The target is the periplasmic divalent cation tolerance protein from Stakelama.

Target sequence: MSDTMMLVHTTFPDAATAKAVARELVEARFAACANVMAPCQSIYHWQDGIAEDPEVPVLFKTAIPLTDRLCARLTALHPYDVPVIEHWIAHAAPPAIAWVHASTGA

Starting nanobody, numbered sequentially along the chain: EVQLVESGGGLVQTGGSLRLSCTASGSILNFKLIGWYRQVPGTQYELVAGIVRNILLVYEDSVKGRFTISRDNAKNTLYLQMNSLKPEDTGMYYCAGILRGERHPSWGQGTQVTVSS

Backbone model:
Amino acid sequence: MSDTMMLVHTTFPDAATAKAVARELVEARFAACANVMAPCQSIYHWQDGIAEDPEVPVLFKTAIPLTDRLCARLTALHPYDVPVIEHWIAHAAPPAIAWVHASTGA
Amino acid sequence: EVQLVESGGGLVQTGGSLRLSCTASGSILNFKLIGWYRQVPGTQYELVAGIVRNILLVYEDSVKGRFTISRDNAKNTLYLQMNSLKPEDTGMYYCAGILRGERHPSWGQGTQVTVSS
């Protein structure tokens, strides 16, 4: 068993939406875990200006082979037209990796 | 620009019911998120119930099992059925949503819900 997993990150406009999407994806086994984090203040370019508003970050932990399916489902359930959904490989101890695979069926 | 108009608020006793309506001036299916927000005293608005991507129903924890969001696509109308109302449900309720192509919500004017003991 590899010592790697995939971390997938995106932000939502509110905590209830973040929690509902996170729950849906974990229940459907696209991810082993979703950390619905404290709100952050997002500062970004929008329509010839700078927008500022609170968002709720969510970090998903999943098996490497599920990355594309998780990202596609996140896009399908996301309230933004073009949500930014990032992913990167993380290393973890063997029991954590085993748990991720058991939780996702990967 | 799409306009949202709420109705159905009022005064009701604890344990009672109200049904809120929100009529959109355009197709309600063009919202990537549409729902009901209430103003929490001393804080920002909170989403009470919503529909994401026309698929996922979202409920704030304190209203699950008591409130039901629904819609009538032919009438471009969003509903919130509120049952087993409690004094803590008192507040101004807004219909709001994020249209396709937009990043920020369009907001209605709000309808007052008051739940007496």
């Amino acid at each position: 068993m590899s010592d790697t997993m995939m971390l997938v990150h995106t932000t939502f406009p509110d905590a209830a939406t973040a929690k509902a999407v996170a729950r849906e994806l974990v229940e459907a086994r696209f991810a082993a875990c979703a950390n619905v984090m404290a709100p952050c203040q997002s500062i970004y370019h929008w329509q010839d200006g700078i927008a500022e508003d609170p968002e709720v970050p969510v970090l998903f932990k999943t098996a490497i082979p599920l990355t594309d399916r998780l990202c596609a489902r996140l896009t399908a359930l996301h309230p933004y037209d073009v949500p930014v959904i990032e992913h990167w490989i993380a290393h973890a101890a063997p029991p954590a990796i085993a748990w991720v695979h058991a939780s996702t069926g990967a | 620009e799409v306009q949202l108009v709420e109705s159905g608020g009022g005064l009701v006793q604890t344990g009672g019911s109200l049904r809120l309506s929100c009529t959109a001036s355009g197709s309600i299916l063009n919202f990537k998120l549409i729902g009901w927000y209430r103003q929490v005293p001393g804080t920002q608005y909170e989403l009470v119930a919503g529909i994401v991507r026309n698929i996922l129903l979202v409920y704030e924890d304190s209203v699950k099992g008591r409130f039901t969001i629904s819609r009538d696509n032919a009438k471009n109308t969003l509903y919130l059925q509120m049952n087993s109302l409690k004094p803590e449900d008192t507040g101004m309720y807004y219909c709001a949503g994020i249209l396709r192509g937009e990043r920020h919500p369009s907001w209605g004017q709000g309808t007052q819900v008051t739940v007496s003991s």

The structures and binding effects described here may be plausible, but all are computed rather than measured.

## Variant 1: L56->T, R100->H, R103->E

The first variant combines L56->T, R100->H and R103->E, and is predicted to bind far more loosely than the starting design. It finds no reliable binding position, so only the old contacts can guide us.

The binder's L56, in CDR2, rests on the target's helical A20, V21 and E24, while R100 only grazes target D81. R103, in CDR3, lies against the target's Y44, W46 and Y80, hydrogen-bonds to both tyrosines and forms salt bridges with D53 and E55. Glutamate would plausibly be repelled there, though the mutations aren't tested separately.

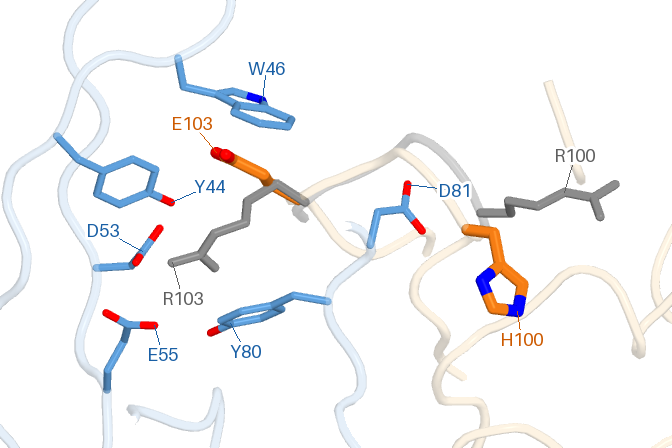
R103->E and R100->H, laid onto the earlier pose near target Y44, W46, D53, E55, Y80 and D81, with old side chains gray, new ones orange and target residues blue. Dashes in these pictures mark polar contacts in a single prediction; the description keeps to bonds found in a majority of the models.

## Variant 2: R103->N

Between the starting design and R103->N, the predicted better binder is the starting design, by a wide margin. Again no dependable pose emerges. Asparagine is neutral, so repulsion isn't needed to upset this site. Losing arginine's reach along the target's aromatic rings and its charge beside the acids appears to be enough.

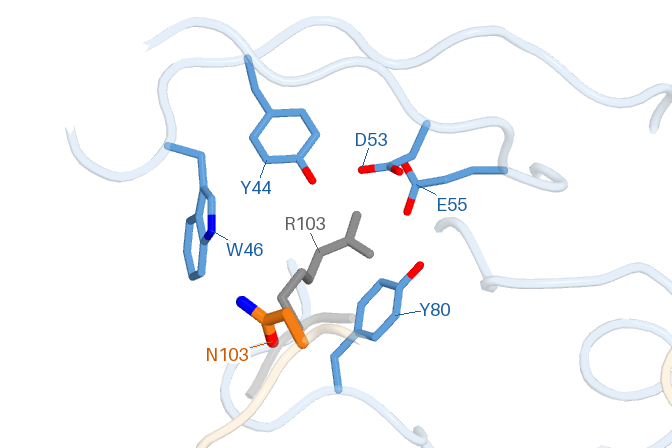
R103->N with target Y44, W46, D53, E55 and Y80.

## Variant 3: G101->F, R103->E

Carrying G101->F and R103->E, the binder forms a much weaker predicted interaction than the starting design, and its placement is uncertain. The backbone of binder G101 originally hydrogen-bonds to target D81. A bulky ring could disturb that approach, but the charge reversal at 103 could explain the result alone.

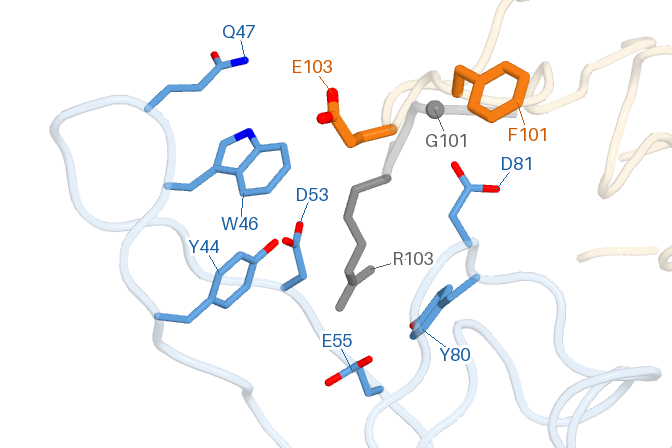
R103->E and G101->F amid target Y44, W46, D53, E55, Y80 and D81.

## Variant 4: R100->K, P105->H

With R100->K and P105->H, predicted affinity rises, and this variant becomes the current lead. Both mutations are in CDR3. Lysine brushes target D81 as lightly as arginine did, and neither residue at 105 holds a lasting contact. The contacts don't explain the gain.

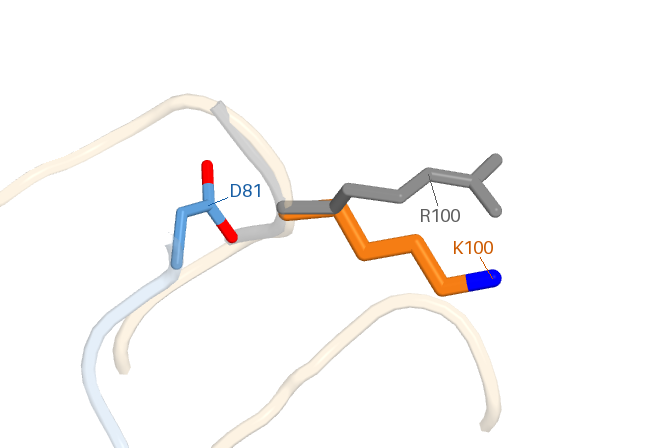
R100->K beside target D81.

## Variant 5: K32->R

For K32->R, predicted affinity is higher than the current lead's, so the mutation is kept. This CDR1 residue retains its packing against target P79 and D81 and its salt bridge to D81, but leaves Y80. Binder R53 also shifts its packing from target H78 to A76. Arginine's broad, charged tip may suit the aspartate better, though the contacts show no obvious advantage.

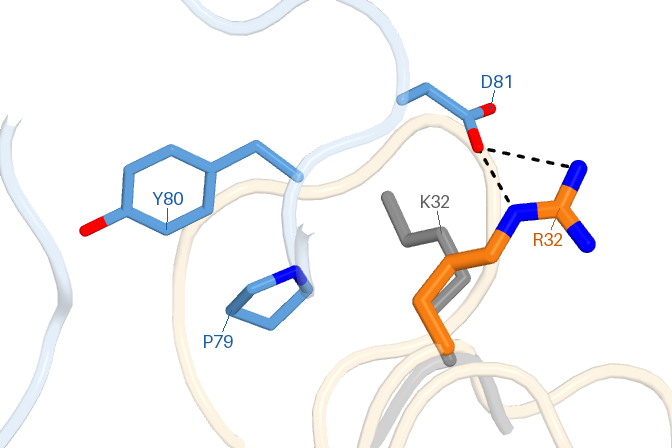
K32->R with target P79, Y80 and D81.

## Variant 6: L56->F, L57->Y

The binder with L56->F and L57->Y is expected to bind much less avidly than the current lead. Its F56 keeps target E24 but trades A20 and V21 for R73 and L77, and binder V58 loses A16 and T17. Position 57 makes no stable contact either way. The ring may be too bulky to sit where leucine does, easing CDR2 off the target's helix.

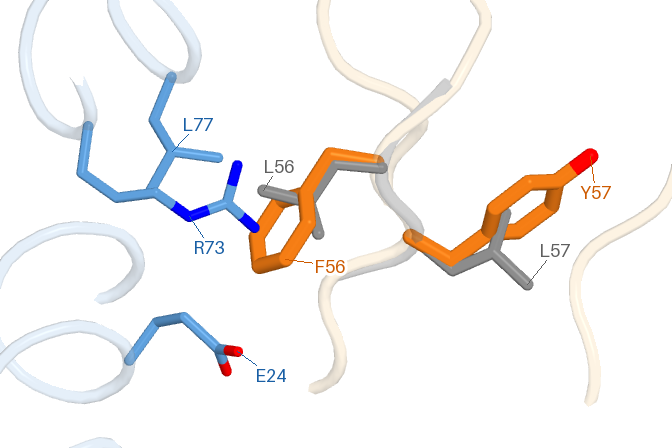
L56->F and L57->Y near target E24, R73 and L77, with the old binder laid onto the new pose.

## Variant 7: L33->F, R103->K

Next come L33->F and R103->K, giving a far looser predicted binder than the current lead. Lysine preserves the packing on the target's aromatics and the salt bridge to E55, but drops the hydrogen bond to Y44. In CDR1, L33 sat against target P79, whereas phenylalanine only skims P79 and T17. Binder V52 loses P79 too. Poorer coverage of the proline could matter as much as the lysine.

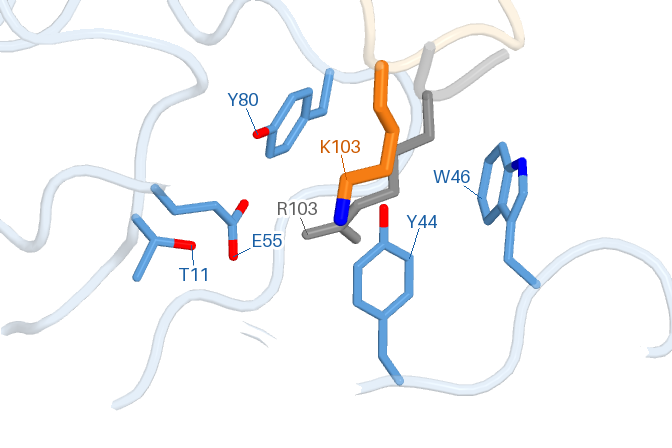
R103->K with target Y44, W46, E55 and Y80.

## Variant 8: L33->S, V52->D

Of the current lead and the variant with L33->S and V52->D, the modelling strongly prefers the lead and cannot place the variant with confidence. Binder L33 and V52 both cover target P79. A proline ring offers a nonpolar surface, which a small hydroxyl and a charged carboxylate are probably ill suited to bury.

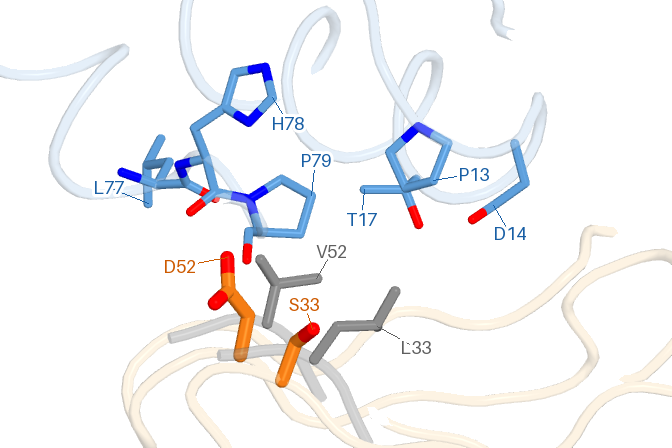
V52->D and L33->S near target T17, L77, H78 and P79.

## Variant 9: K100->Y, R103->K, H104->N

With K100->Y, R103->K and H104->N, the computed interaction is much weaker than the current lead's. Binder Y100 remains peripheral. K103 hydrogen-bonds to target Y44 and touches W46, but has no salt bridge to E55. N104 gives up histidine's hydrogen bonds to target Y44 and D53 and its contact with W46. The loosening seems to spread, as the binder's framework L47 leaves target D14 and A16.

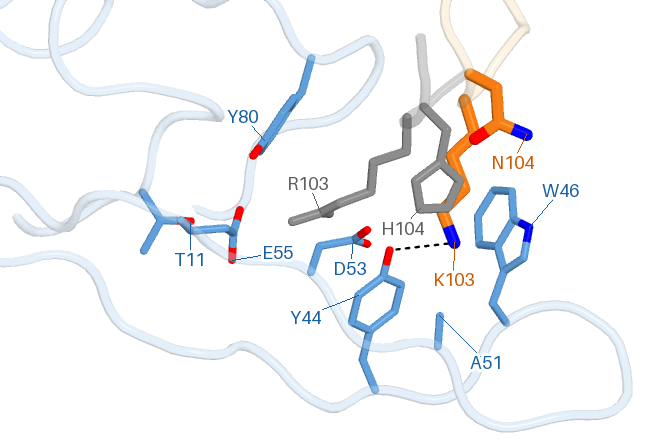
R103->K and H104->N with target Y44, W46, D53, E55 and Y80.

## Variant 10: R32->S, L57->I

Predicted affinity falls sharply with R32->S and L57->I. Serine still touches target P79 and hydrogen-bonds to its backbone, but the salt bridge to D81 is gone. Since binder position 57 stays off the interface, the lost charge pair is the likelier cause.

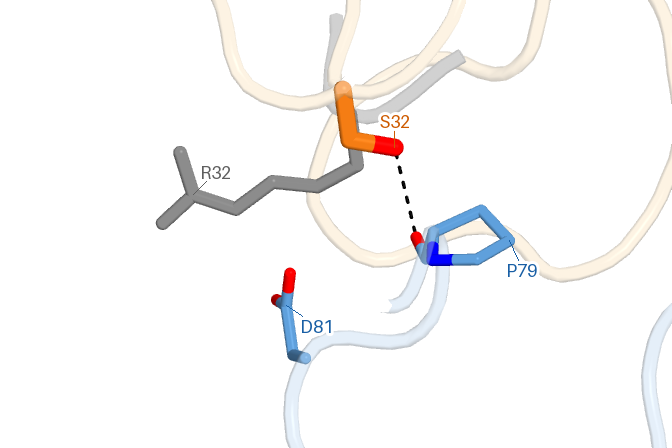
R32->S beside target P79 and D81.

## Variant 11: L33->T, I98->V, R103->P

For L33->T, I98->V and R103->P, computed affinity is far below the current lead's. Threonine still reaches target P79, but in CDR3 the shorter valine loses isoleucine's hold on target P13 and Y80. Proline at 103 merely grazes W46, and binder G101 loses its backbone bond to target D81. Together these suggest that CDR3 has lost much of its grip.

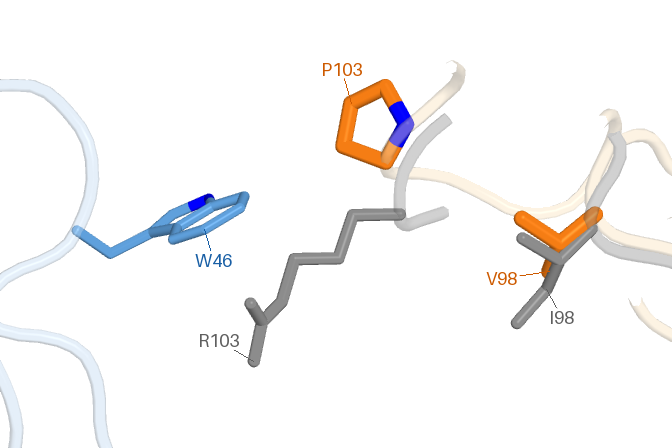
R103->P and I98->V near target W46, with the old binder laid onto the new pose.

## Variant 12: H104->Y

The H104->Y binder is expected to bind less avidly than the current lead. Tyrosine keeps the hydrogen bond to target D53 and the contact with W46, and adds packing on A51, but loses the hydrogen bond to Y44. The extra surface apparently doesn't make up for the altered polar contacts.

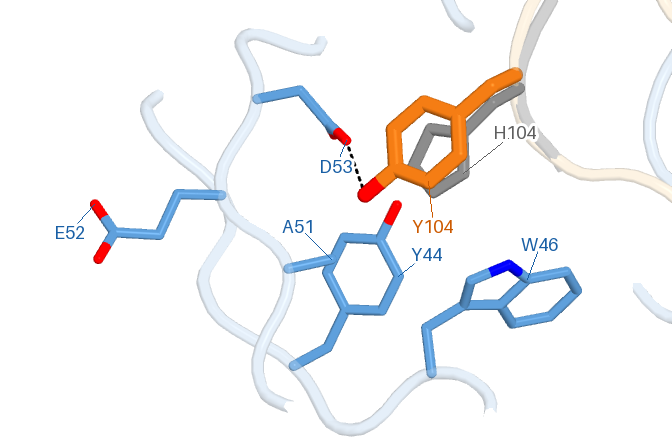
H104->Y with target Y44, W46, A51 and D53.

## Variant 13: R53->Y

Here the mutation is R53->Y, and the result is a much looser predicted binder than the current lead. From CDR2, R53 lies along target A76 and L77, hydrogen-bonds to the backbone of H78 and Y80, and pairs with D81. Tyrosine keeps only the A76 contact.

Exposed backbone carbonyls at the end of a helix are natural partners for arginine. Binder R32 now bonds to the target backbone at T75, H78 and Y80, but seemingly cannot compensate.

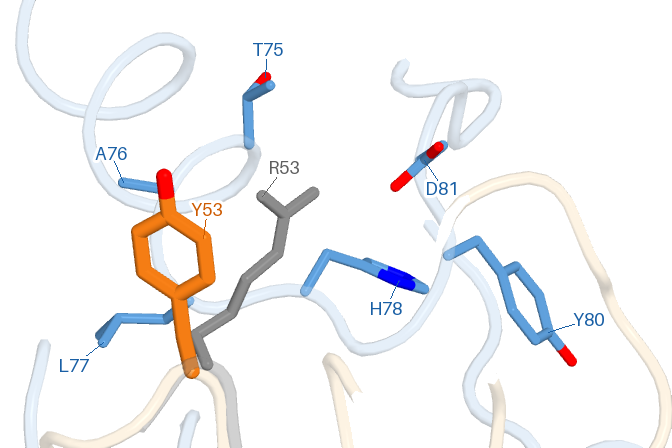
R53->Y with target T75, A76, L77, H78, Y80 and D81.

## Variant 14: V52->L, H104->R, H105->N

Set against the current lead, the variant with V52->L, H104->R and H105->N is the better predicted binder, and it takes over. Leucine keeps target P79 and extends to T17. Arginine exchanges histidine's hydrogen bonds and W46 contact for a salt bridge with target D53, so the bond to Y44 is apparently dispensable when a charge pair is available. Binder N105 has no persistent contact. Fuller packing and better charge matching are both plausible contributors, but neither is isolated.

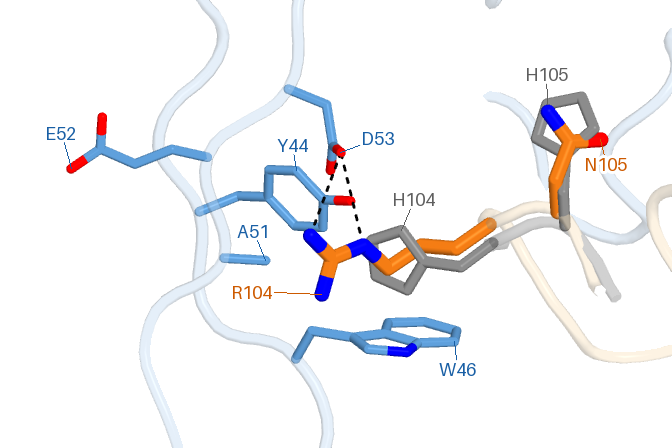
H104->R and H105->N near target Y44, W46, A51 and D53.

## Variant 15: L56->F, E102->S, R103->S

Carrying L56->F, E102->S and R103->S, the binder makes a weaker predicted interaction than the current lead. Its F56 again leaves target A20 for L77, and R53 loses its salt bridge to target D81. S103 keeps only target Y80, giving up Y44, W46 and E55.

The drop is milder than with earlier replacements of R103. Binder S102 and R104 both now lie against target W46, which may cushion it.

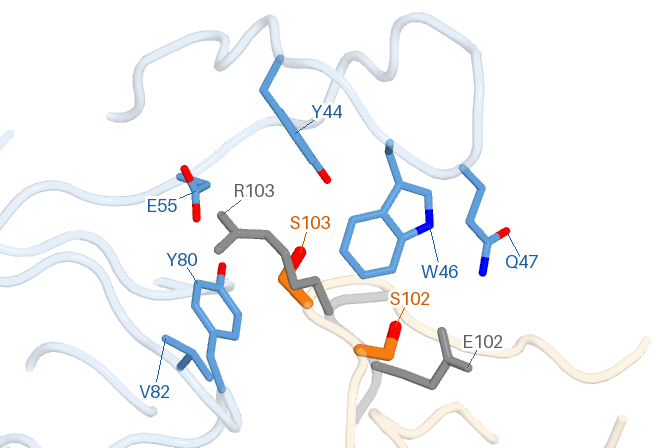
R103->S and E102->S with target Y44, W46, E55 and Y80.

## Variant 16: L52->F, L56->Y, E102->D

With L52->F, L56->Y and E102->D, predicted affinity drops far below the current lead's. Binder F52 keeps target T17 but swaps P79 for V21, Y56 moves from A20 to L77, and R53 again loses its salt bridge to D81. A new hydrogen bond from binder D102 to target W46 doesn't offset this. The rings seem to displace CDR2 from its earlier fit.

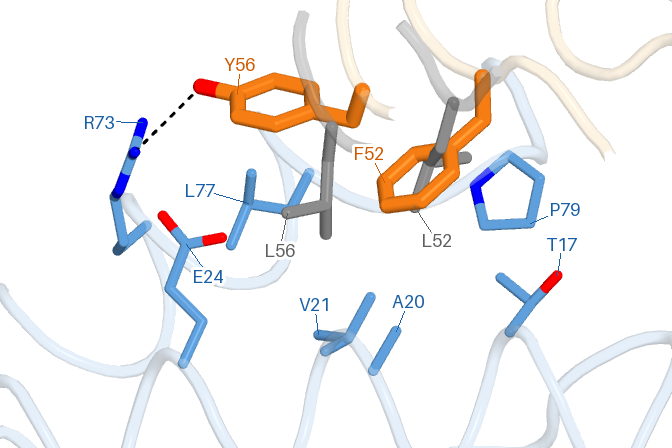
L52->F and L56->Y with target T17, A20, V21, L77 and P79.

## What this target wants

The best design overall is variant 14, which carries K32->R, V52->L, R100->K, H104->R and P105->N relative to the start. It is predicted to bind far better than the starting design, with a confidently modelled interface.

Final sequence: EVQLVESGGGLVQTGGSLRLSCTASGSILNFRLIGWYRQVPGTQYELVAGILRNILLVYEDSVKGRFTISRDNAKNTLYLQMNSLKPEDTGMYYCAGILKGERRNSWGQGTQVTVSS

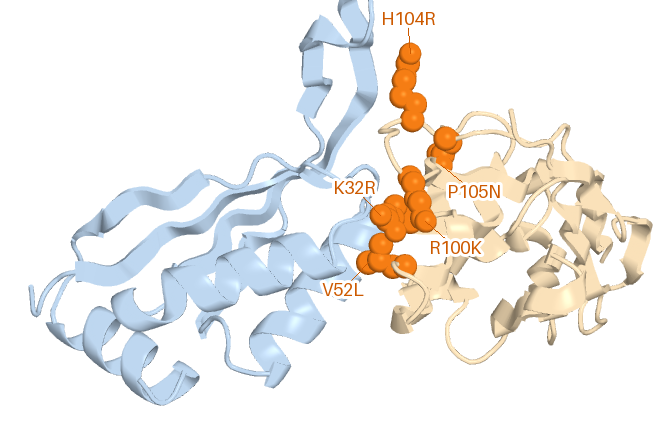
The final complex, with the target pale blue, the binder pale orange and side chains that differ from the start as orange spheres.

The predictions favor long, positive side chains facing the target's acids. Binder R32 and R53 pair with target D81, and R53 also bonds to the nearby backbone. Binder R103 lies against target Y44, W46 and Y80 while pairing with E55, and R104 pairs with target D53. Single mutations support arginine at 32, 53 and 103, while the evidence for R104 comes from a combination.

On the nonpolar surfaces, the predictions favor aliphatic side chains: binder L33 and L52 over target P79, L56 and V58 against the helix around A20, and I98 on P13 and Y80. The binder's framework helps, with L47 on target D14 and A16 and D61 paired with K19. Binder positions 57, 100 and 105 make little direct contact.

The modelled results argue against replacing R53 or R103 and against removing the charge at 32. On the less certain evidence of combined mutations, they also disfavor polar residues over target P79 and aromatic rings at binder positions 33, 52 and 56.